# Side-chain substitutions in a minibinder against an immunity protein 30 domain

The target was an immunity protein 30 domain-containing protein from Gammaproteobacteria, possibly a single domain of it. Its binding site was mostly helical, with contributions from several loop residues.

Target sequence: MENNFANYQIAIPTKYQEKIKKYCSTGGSGIDTFNAPFKRQVDFWFIALCISFKEGLLREKVNDTYNATTAAILSNDSYRVHLMYLIALSDTKDQEILTNSKAIFDICCEYANAGIPYLLELLDDPDQKPIWNIFDYLED

Starting 90-residue minibinder: MLVKEIIKLALLVDFDWNFNHPDFEKFKEDKKKSLFDRIAKALGLEDKTEDEKAKALGAKDKKDFLDKLNKKDFSKIVYNISKIGLKKEI

The two are predicted to dock like this:
């Protein structure tokens, strides 16, 4: 399936940038798998988006953001694109949303904004390494 | 409810393919197997044969379903399930 989000930017609230970087290995921490379970910030972002929707968090618009990457990167994992369409359809209950890729993308970014602090709290639990905190969450 | 089940299980697949993690091969196989049954249950297919469930999910059989997950051919499965879920949601 075509990635209709490819020209959009994955925008993340600036206030989380340093914490997200801590859990991502793109900063050169190649052997720190247990402390940096995410390969790229887009992987963090997508998990936060899905957790937010799954947990029923209220979508949140944030103005102070940085661009983590272009959404063209989602083409490498095309099922992420399909899931974003499904999330937006479930959120709006409106089939017309399927013709508006920008509206879909914006809804998903708002879910991600709400999900990021939730995911960070899971990862910050001092009882285990971050990867085991994610593992235990997914086991549920 | 169906969409949330799809998202829960897509999280597992996404974590397996796109994260730095230790090898969880046994855990991954058990979760992928339970994904088949959980989605079939959410679609109201509990009374169908395993092969009928697989066909509804866009696969030839359960083994083909699991093979598609392992090869990241998840998009076709999600697409077929979303069409069924959308029909029920409307």
């Amino acid at each position: 399936m075509e990635n209709n989000f490819a020209n959009y930017q994955i925008a993340i609230p600036t206030k989380y940038q340093e914490k997200i970087k801590k859990y991502c290995s793109t900063g050169g921490s190649g052997i720190d798998t247990f402390n940096a379970p995410f390969k790229r910030q887009v992987d963090f972002w997508f998990i936060a988006l899905c957790i937010s929707f799954k947990e029923g968090l209220l979508r949140e618009k944030v103005n102070d953001t940085y661009n983590a990457t272009t959404a063209a990167i989602l083409s490498n994992d095309s099922y992420r694109v399909h899931l974003m369409y499904l999330i937006a359809l479930s959120d709006t209950k409106d089939q017309e949303i399927l013709t508006n890729s920008k509206a879909i993308f914006d809804i998903c970014c708002e879910y991600a904004n709400a999900g990021i602090p939730y995911l960070l709290e899971l990862l910050d639990d001092p009882d285990q390494k971050p990867i085991w905190n994610i593992f235990d969450y997914l086991e549920d | 409810m169906l969409v949330k089940e799809i998202i829960k299980l897509a999280l597992l697949v996404d974590f397996d393919w796109n994260f730095n993690h230790p090898d969880f091969e046994k855990f991954k196989e058990d979760k992928k197997k339970s994904l088949f049954d959980r989605i079939a249950k959410a679609l109201g297919l509990e009374d169908k044969t395993e092969d009928e469930k697989a066909k509804a999910l866009g696969a030839k059989d359960k083994k083909d379903f699991l093979d598609k997950l392992n090869k990241k051919d998840f998009s076709k499965i999600v697409y077929n399930i979303s069409k069924i879920g959308l029909k029920k949601e409307i």

Each round introduced substitutions into the template, the best binder up to that point. All structures and binding changes were computed by a model, not measured.

## 1. K4->R, F15->E and N18->L

With K4->R, F15->E and N18->L, the binder was predicted to bind more weakly. It could not be placed reliably on the target. Binder F15 had rested against target I134 and L138, where a carboxylate was probably unwelcome, although its effect was not isolated.

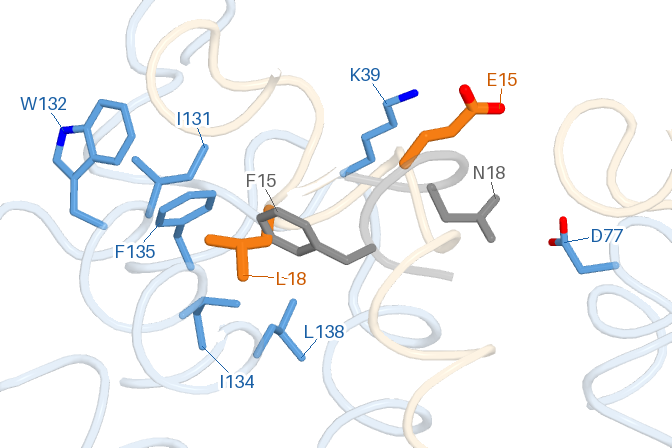
N18->L and F15->E, overlaid on the earlier pose near target K39, I134 and L138, with old side chains gray, new ones orange and target residues blue. Dashes in these pictures mark polar contacts in a single prediction; the discussion ignores those that don't recur across predictions.

## 2. I7->L, S82->A and L86->M

Combining I7->L, S82->A and L86->M left predicted affinity essentially unchanged, and the template stayed. Binder L7 kept target C50, F53 and I87 as neighbours, A82 only grazed target L86, and M86 still met target L89.

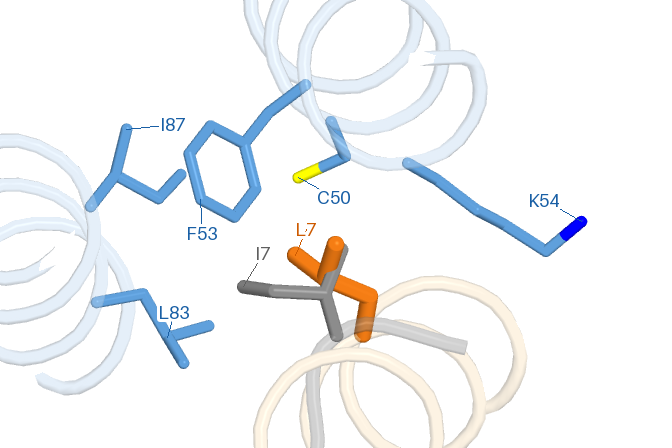
I7->L among target C50, F53, K54, L83 and I87.

## 3. D14->E

D14->E was computed to be favorable and entered the template. Like aspartate, glutamate lay against target F46 and I47, hydrogen-bonded to target Y79 and formed a salt bridge with target R80. Its extra methylene may have eased that geometry, despite approaching the like charge of target D43.

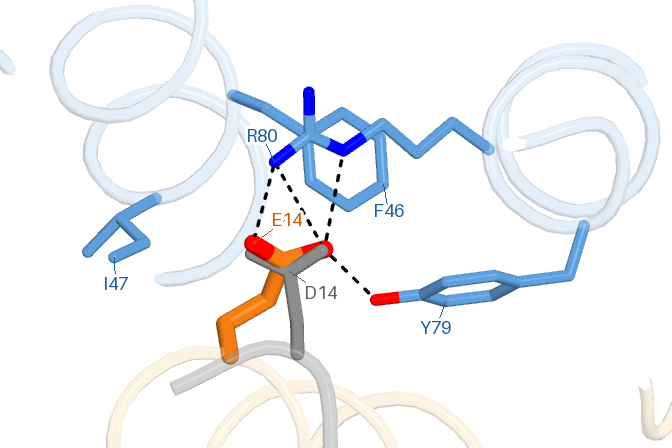
D14->E beside target F46, I47, Y79 and R80.

## 4. N18->Y and S75->Q

Predicted affinity was higher with N18->Y and S75->Q, and both were retained. Neither original residue had made much contact. The tyrosine met target T33, P37 and I131 and hydrogen-bonded to the T33 backbone, while the glutamine hydrogen-bonded to target H82 and the backbone of target Y79. Either longer side chain could have supplied the gain.

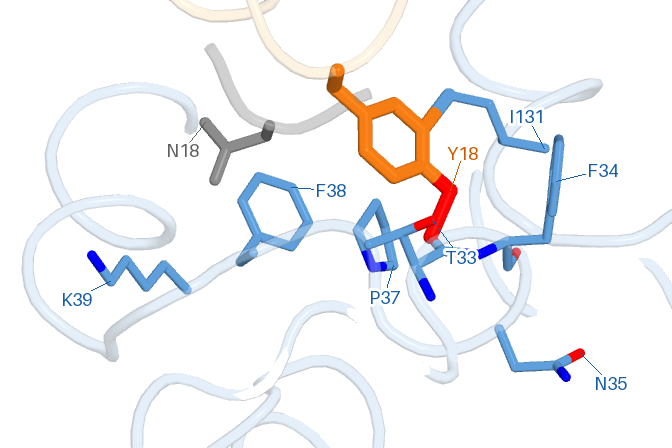
N18->Y near target T33, P37 and I131.

## 5. F15->W

F15->W was expected to hurt binding. Phenylalanine had touched target F38, I47 and I134, whereas tryptophan met target I131, I134, F135 and L138. Binder Y18 lost its packing against target T33 and P37, suggesting that the larger ring disturbed its neighbour.

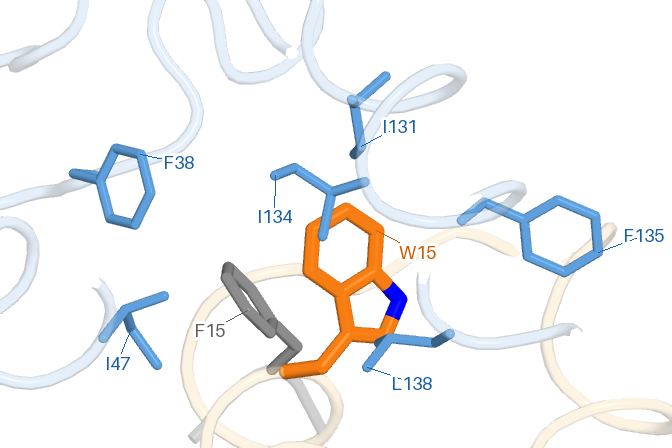
F15->W among target F38, I47, I131, I134, F135 and L138.

## 6. V3->M, I7->E and E14->Y

Together, V3->M, I7->E and E14->Y gave much lower predicted affinity. No dependable complex emerged. Plausible causes included charging position 7, which had faced target C50, L83 and I87, and removing the binder's salt bridge to target R80.

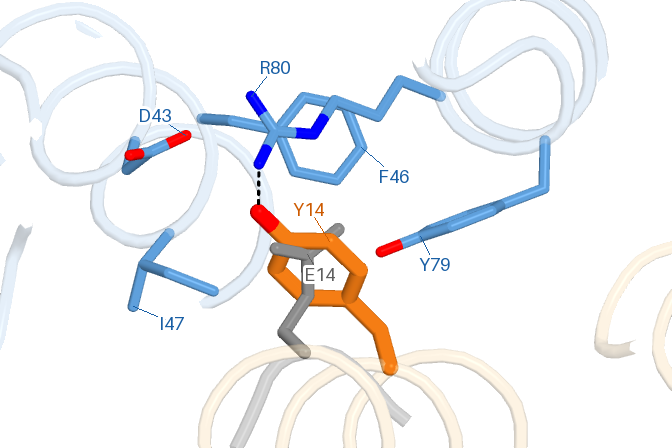
E14->Y beside target D43, F46, I47, Y79 and R80.

## 7. I7->A, F24->Q and F27->K

The set I7->A, F24->Q and F27->K was computed to be strongly unfavorable. The binding mode became uncertain. All three stripped away hydrophobic surface, including both binder rings that had covered target F135 from helix 2, so the cost may have been shared.

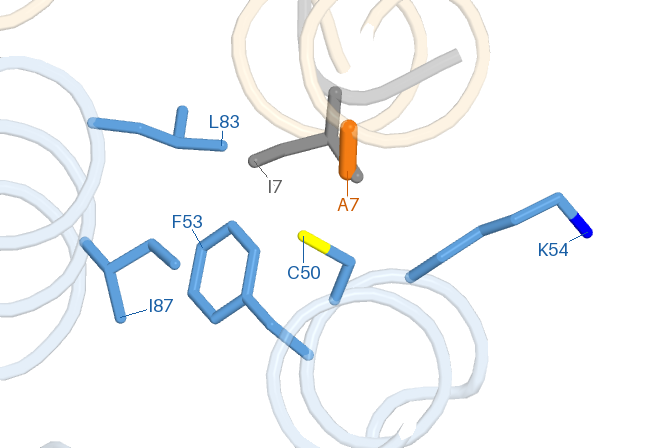
I7->A facing target C50, F53, L83 and I87.

## 8. F19->R, F24->E and Y79->R

A binder carrying F19->R, F24->E and Y79->R was predicted to bind far more weakly. Its placement was unresolved. Binder F19 and F24 had together covered target I131, W132, I134, F135 and L138, a nonpolar patch probably ill suited to charges, while binder Y79 had touched target H82.

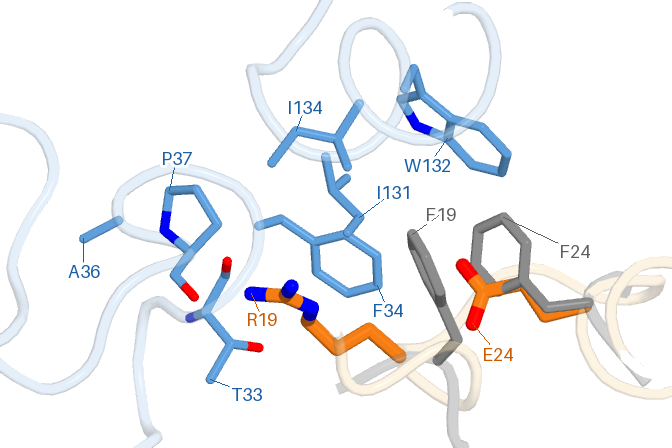
F19->R and F24->E, overlaid on the earlier pose near target I131, W132 and I134.

## 9. F24->Y, Q75->D and I90->Q

F24->Y, Q75->D and I90->Q were jointly expected to hurt greatly. Without a reliable complex, the cause stayed unclear. A hydroxyl near target W132 and F135, a shorter acid near target Y79, or altered contact with target Q95 could each have contributed.

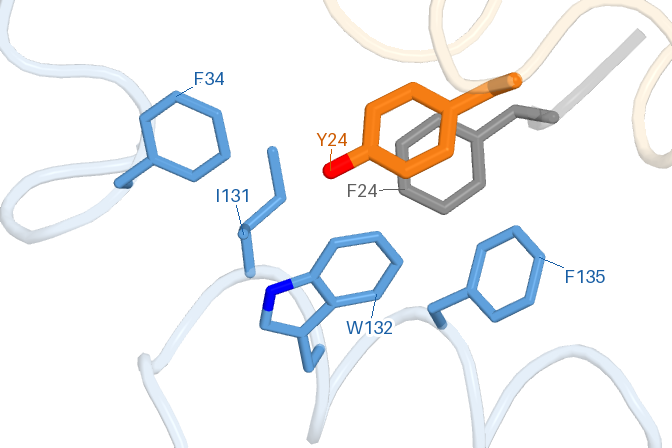
F24->Y near target F34, I131, W132 and F135.

## 10. F27->T

After F27->T, predicted affinity was much lower. Phenylalanine had spanned target F135, L138 and E139, but threonine reached only F135. The small polar side chain apparently could not replace the ring's broad surface.

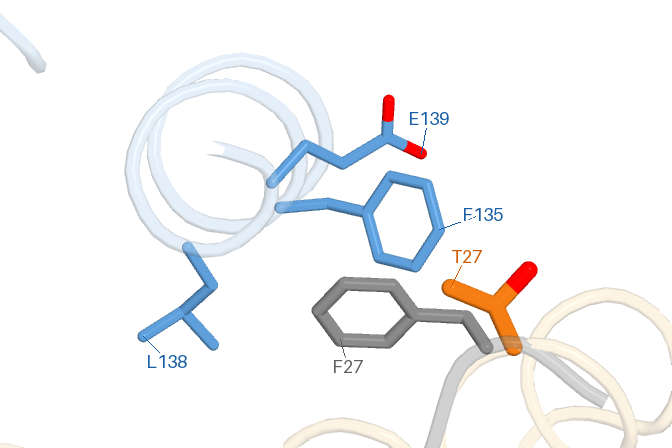
F27->T opposite target F135, L138 and E139.

## 11. S82->V

S82->V was predicted to make the design bind more tightly and was carried forward. Serine's hydrogen bond to target H82 gave way to packing against target L86. Nonpolar contact seemed the better trade, even though binder Q75 also lost hydrogen bonds.

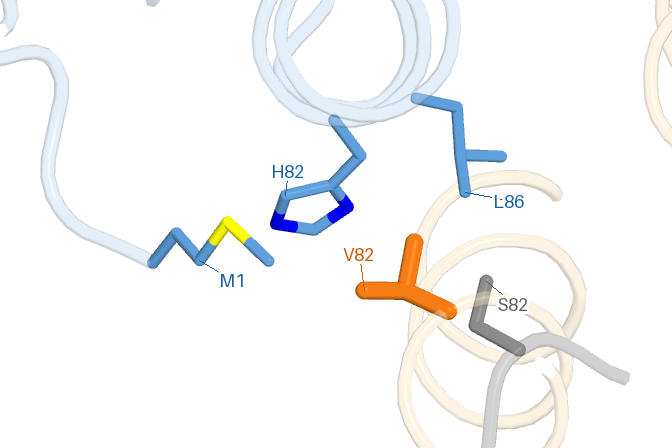
S82->V beside target M1, H82 and L86.

## 12. V82->T

V82->T was computed to be highly unfavorable. Threonine touched target H82 and L83 as well as valine's partner, target L86, so its contacts alone did not explain the loss. Partly burying a hydroxyl in place of a methyl may have been costly.

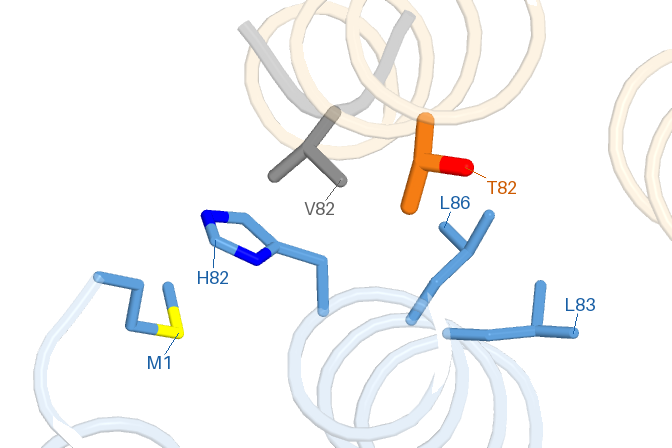
V82->T beside target H82, L83 and L86.

## 13. W17->K

Much weaker binding was predicted for W17->K. Tryptophan had lain against target P37 and K39, whereas lysine paired with target D77 and approached the positive target R80. The new salt bridge apparently could not offset the repulsion and lost packing.

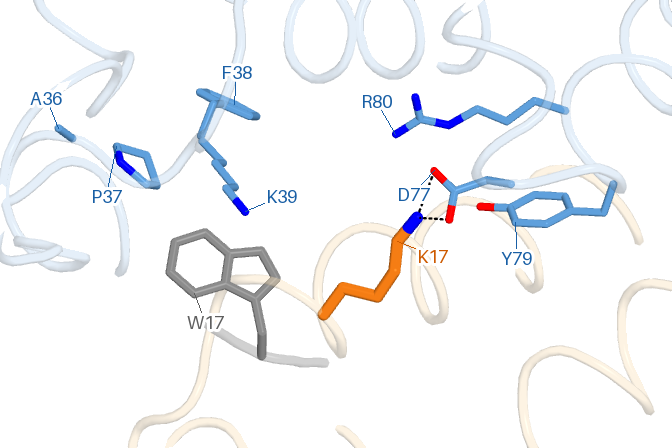
W17->K near target P37, K39, D77 and R80.

## 14. D23->E, F74->Y and Y79->K

D23->E, F74->Y and Y79->K were expected to help, and all joined the template. Binder K79 hydrogen-bonded to target S78 and lay along target Y79 and H82, where the old tyrosine had only brushed H82. Binder position 74 largely withdrew from target Y79, and position 23 still had no stable partner. The lysine was thus the likeliest contributor, but was not tested alone.

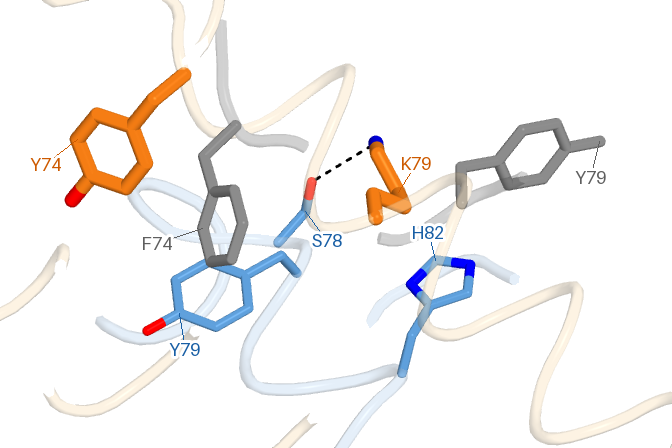
Y79->K and F74->Y near target S78, Y79 and H82, with the old binder overlaid on the new pose.

## 15. F24->M

F24->M gave far lower predicted affinity. Methionine kept contact with target W132 and F135 but lost target I131. Hydrophobicity alone seemed insufficient, perhaps because a flexible chain fitted these aromatic neighbours less well than a phenyl ring.

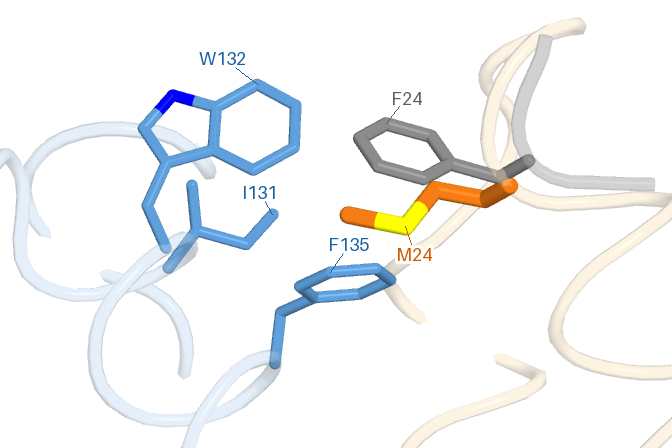
F24->M against target I131, W132 and F135.

## 16. F19->I

The substitution F19->I was expected to hurt severely. From its loop, phenylalanine had reached target I131, I134, F135 and L138, while isoleucine made no lasting contact. The shorter, branched side chain probably could not span the gap.

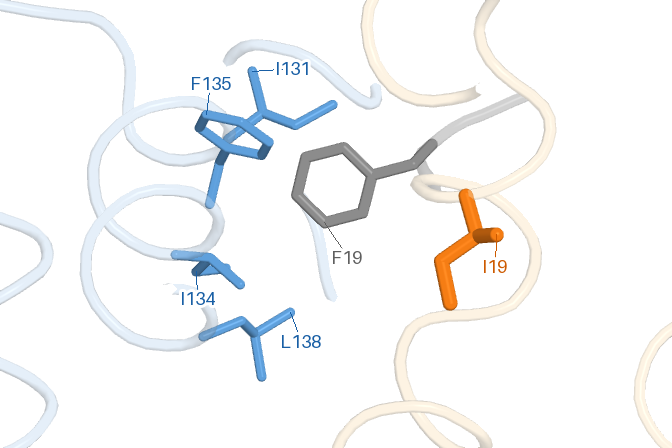
F19->I opposite target I131, I134, F135 and L138.

## 17. I7->W

With I7->W, the design was predicted to bind much more weakly. No trustworthy arrangement of the chains was found. Isoleucine had fitted among target C50, F53, K54 and I87, a space that had accepted leucine but was probably too tight for an indole.

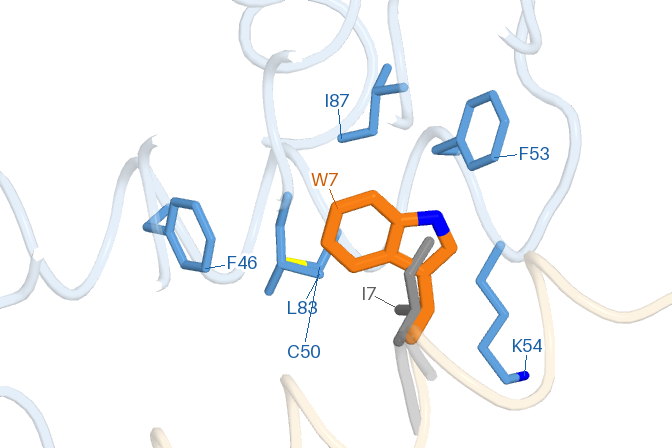
I7->W among target C50, F53, K54 and I87.

## 18. Q75->A

Q75->A was computed to be very unfavorable. Glutamine had hydrogen-bonded to target D77 and the backbone of target N76 and S78, and had rested against target Y79. Alanine kept none of these contacts, suggesting that reach and hydrogen bonding mattered here.

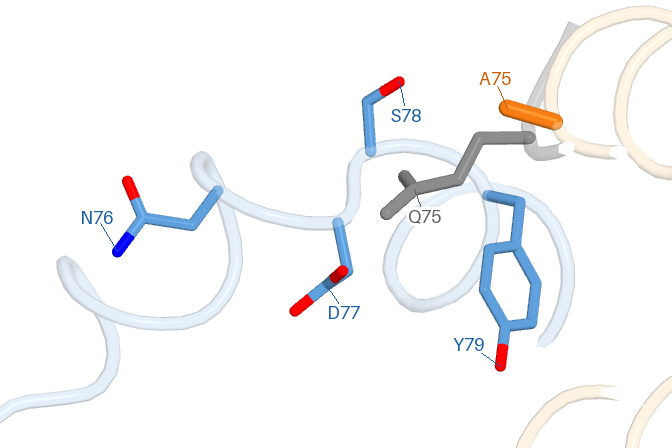
Q75->A near target N76, D77, S78 and Y79.

## The resulting design and the target's preferences

The best design was the template from round 14, with far higher predicted affinity than the start and a confidently modelled interface. It carried D14->E, N18->Y, D23->E, F74->Y, S75->Q, Y79->K and S82->V.

Final sequence: MLVKEIIKLALLVEFDWYFNHPEFEKFKEDKKKSLFDRIAKALGLEDKTEDEKAKALGAKDKKDFLDKLNKKDYQKIVKNIVKIGLKKEI

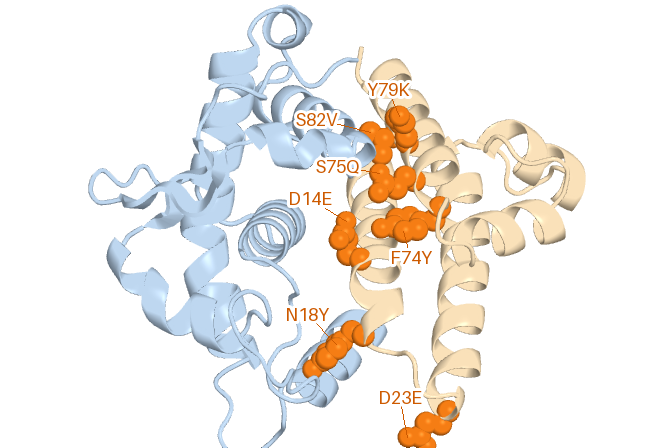
The final complex, with the target pale blue, the binder pale orange and side chains that differ from the start as orange spheres.

The predictions favored phenylalanine at binder positions 15, 19, 24 and 27, covering the hydrophobic face of the target helix from I131 to L138. Each lost predicted affinity when replaced alone, even where the replacement was hydrophobic. Nearby, binder W17 and Y18 covered the target loop around P37, although Y18 was only introduced alongside Q75.

Along binder helix 1, the predictions favored a medium-sized aliphatic residue at position 7 and glutamate at position 14, paired with target R80. On binder helix 5, they favored a hydrogen-bonding glutamine at 75, a nonpolar valine at 82 and, less certainly, lysine at 79. They argued against tryptophan at binder positions 7 and 15, lysine at 17, alanine at 75 and threonine at 82, and, on the evidence of combined substitutions, against charges facing the target's nonpolar patches.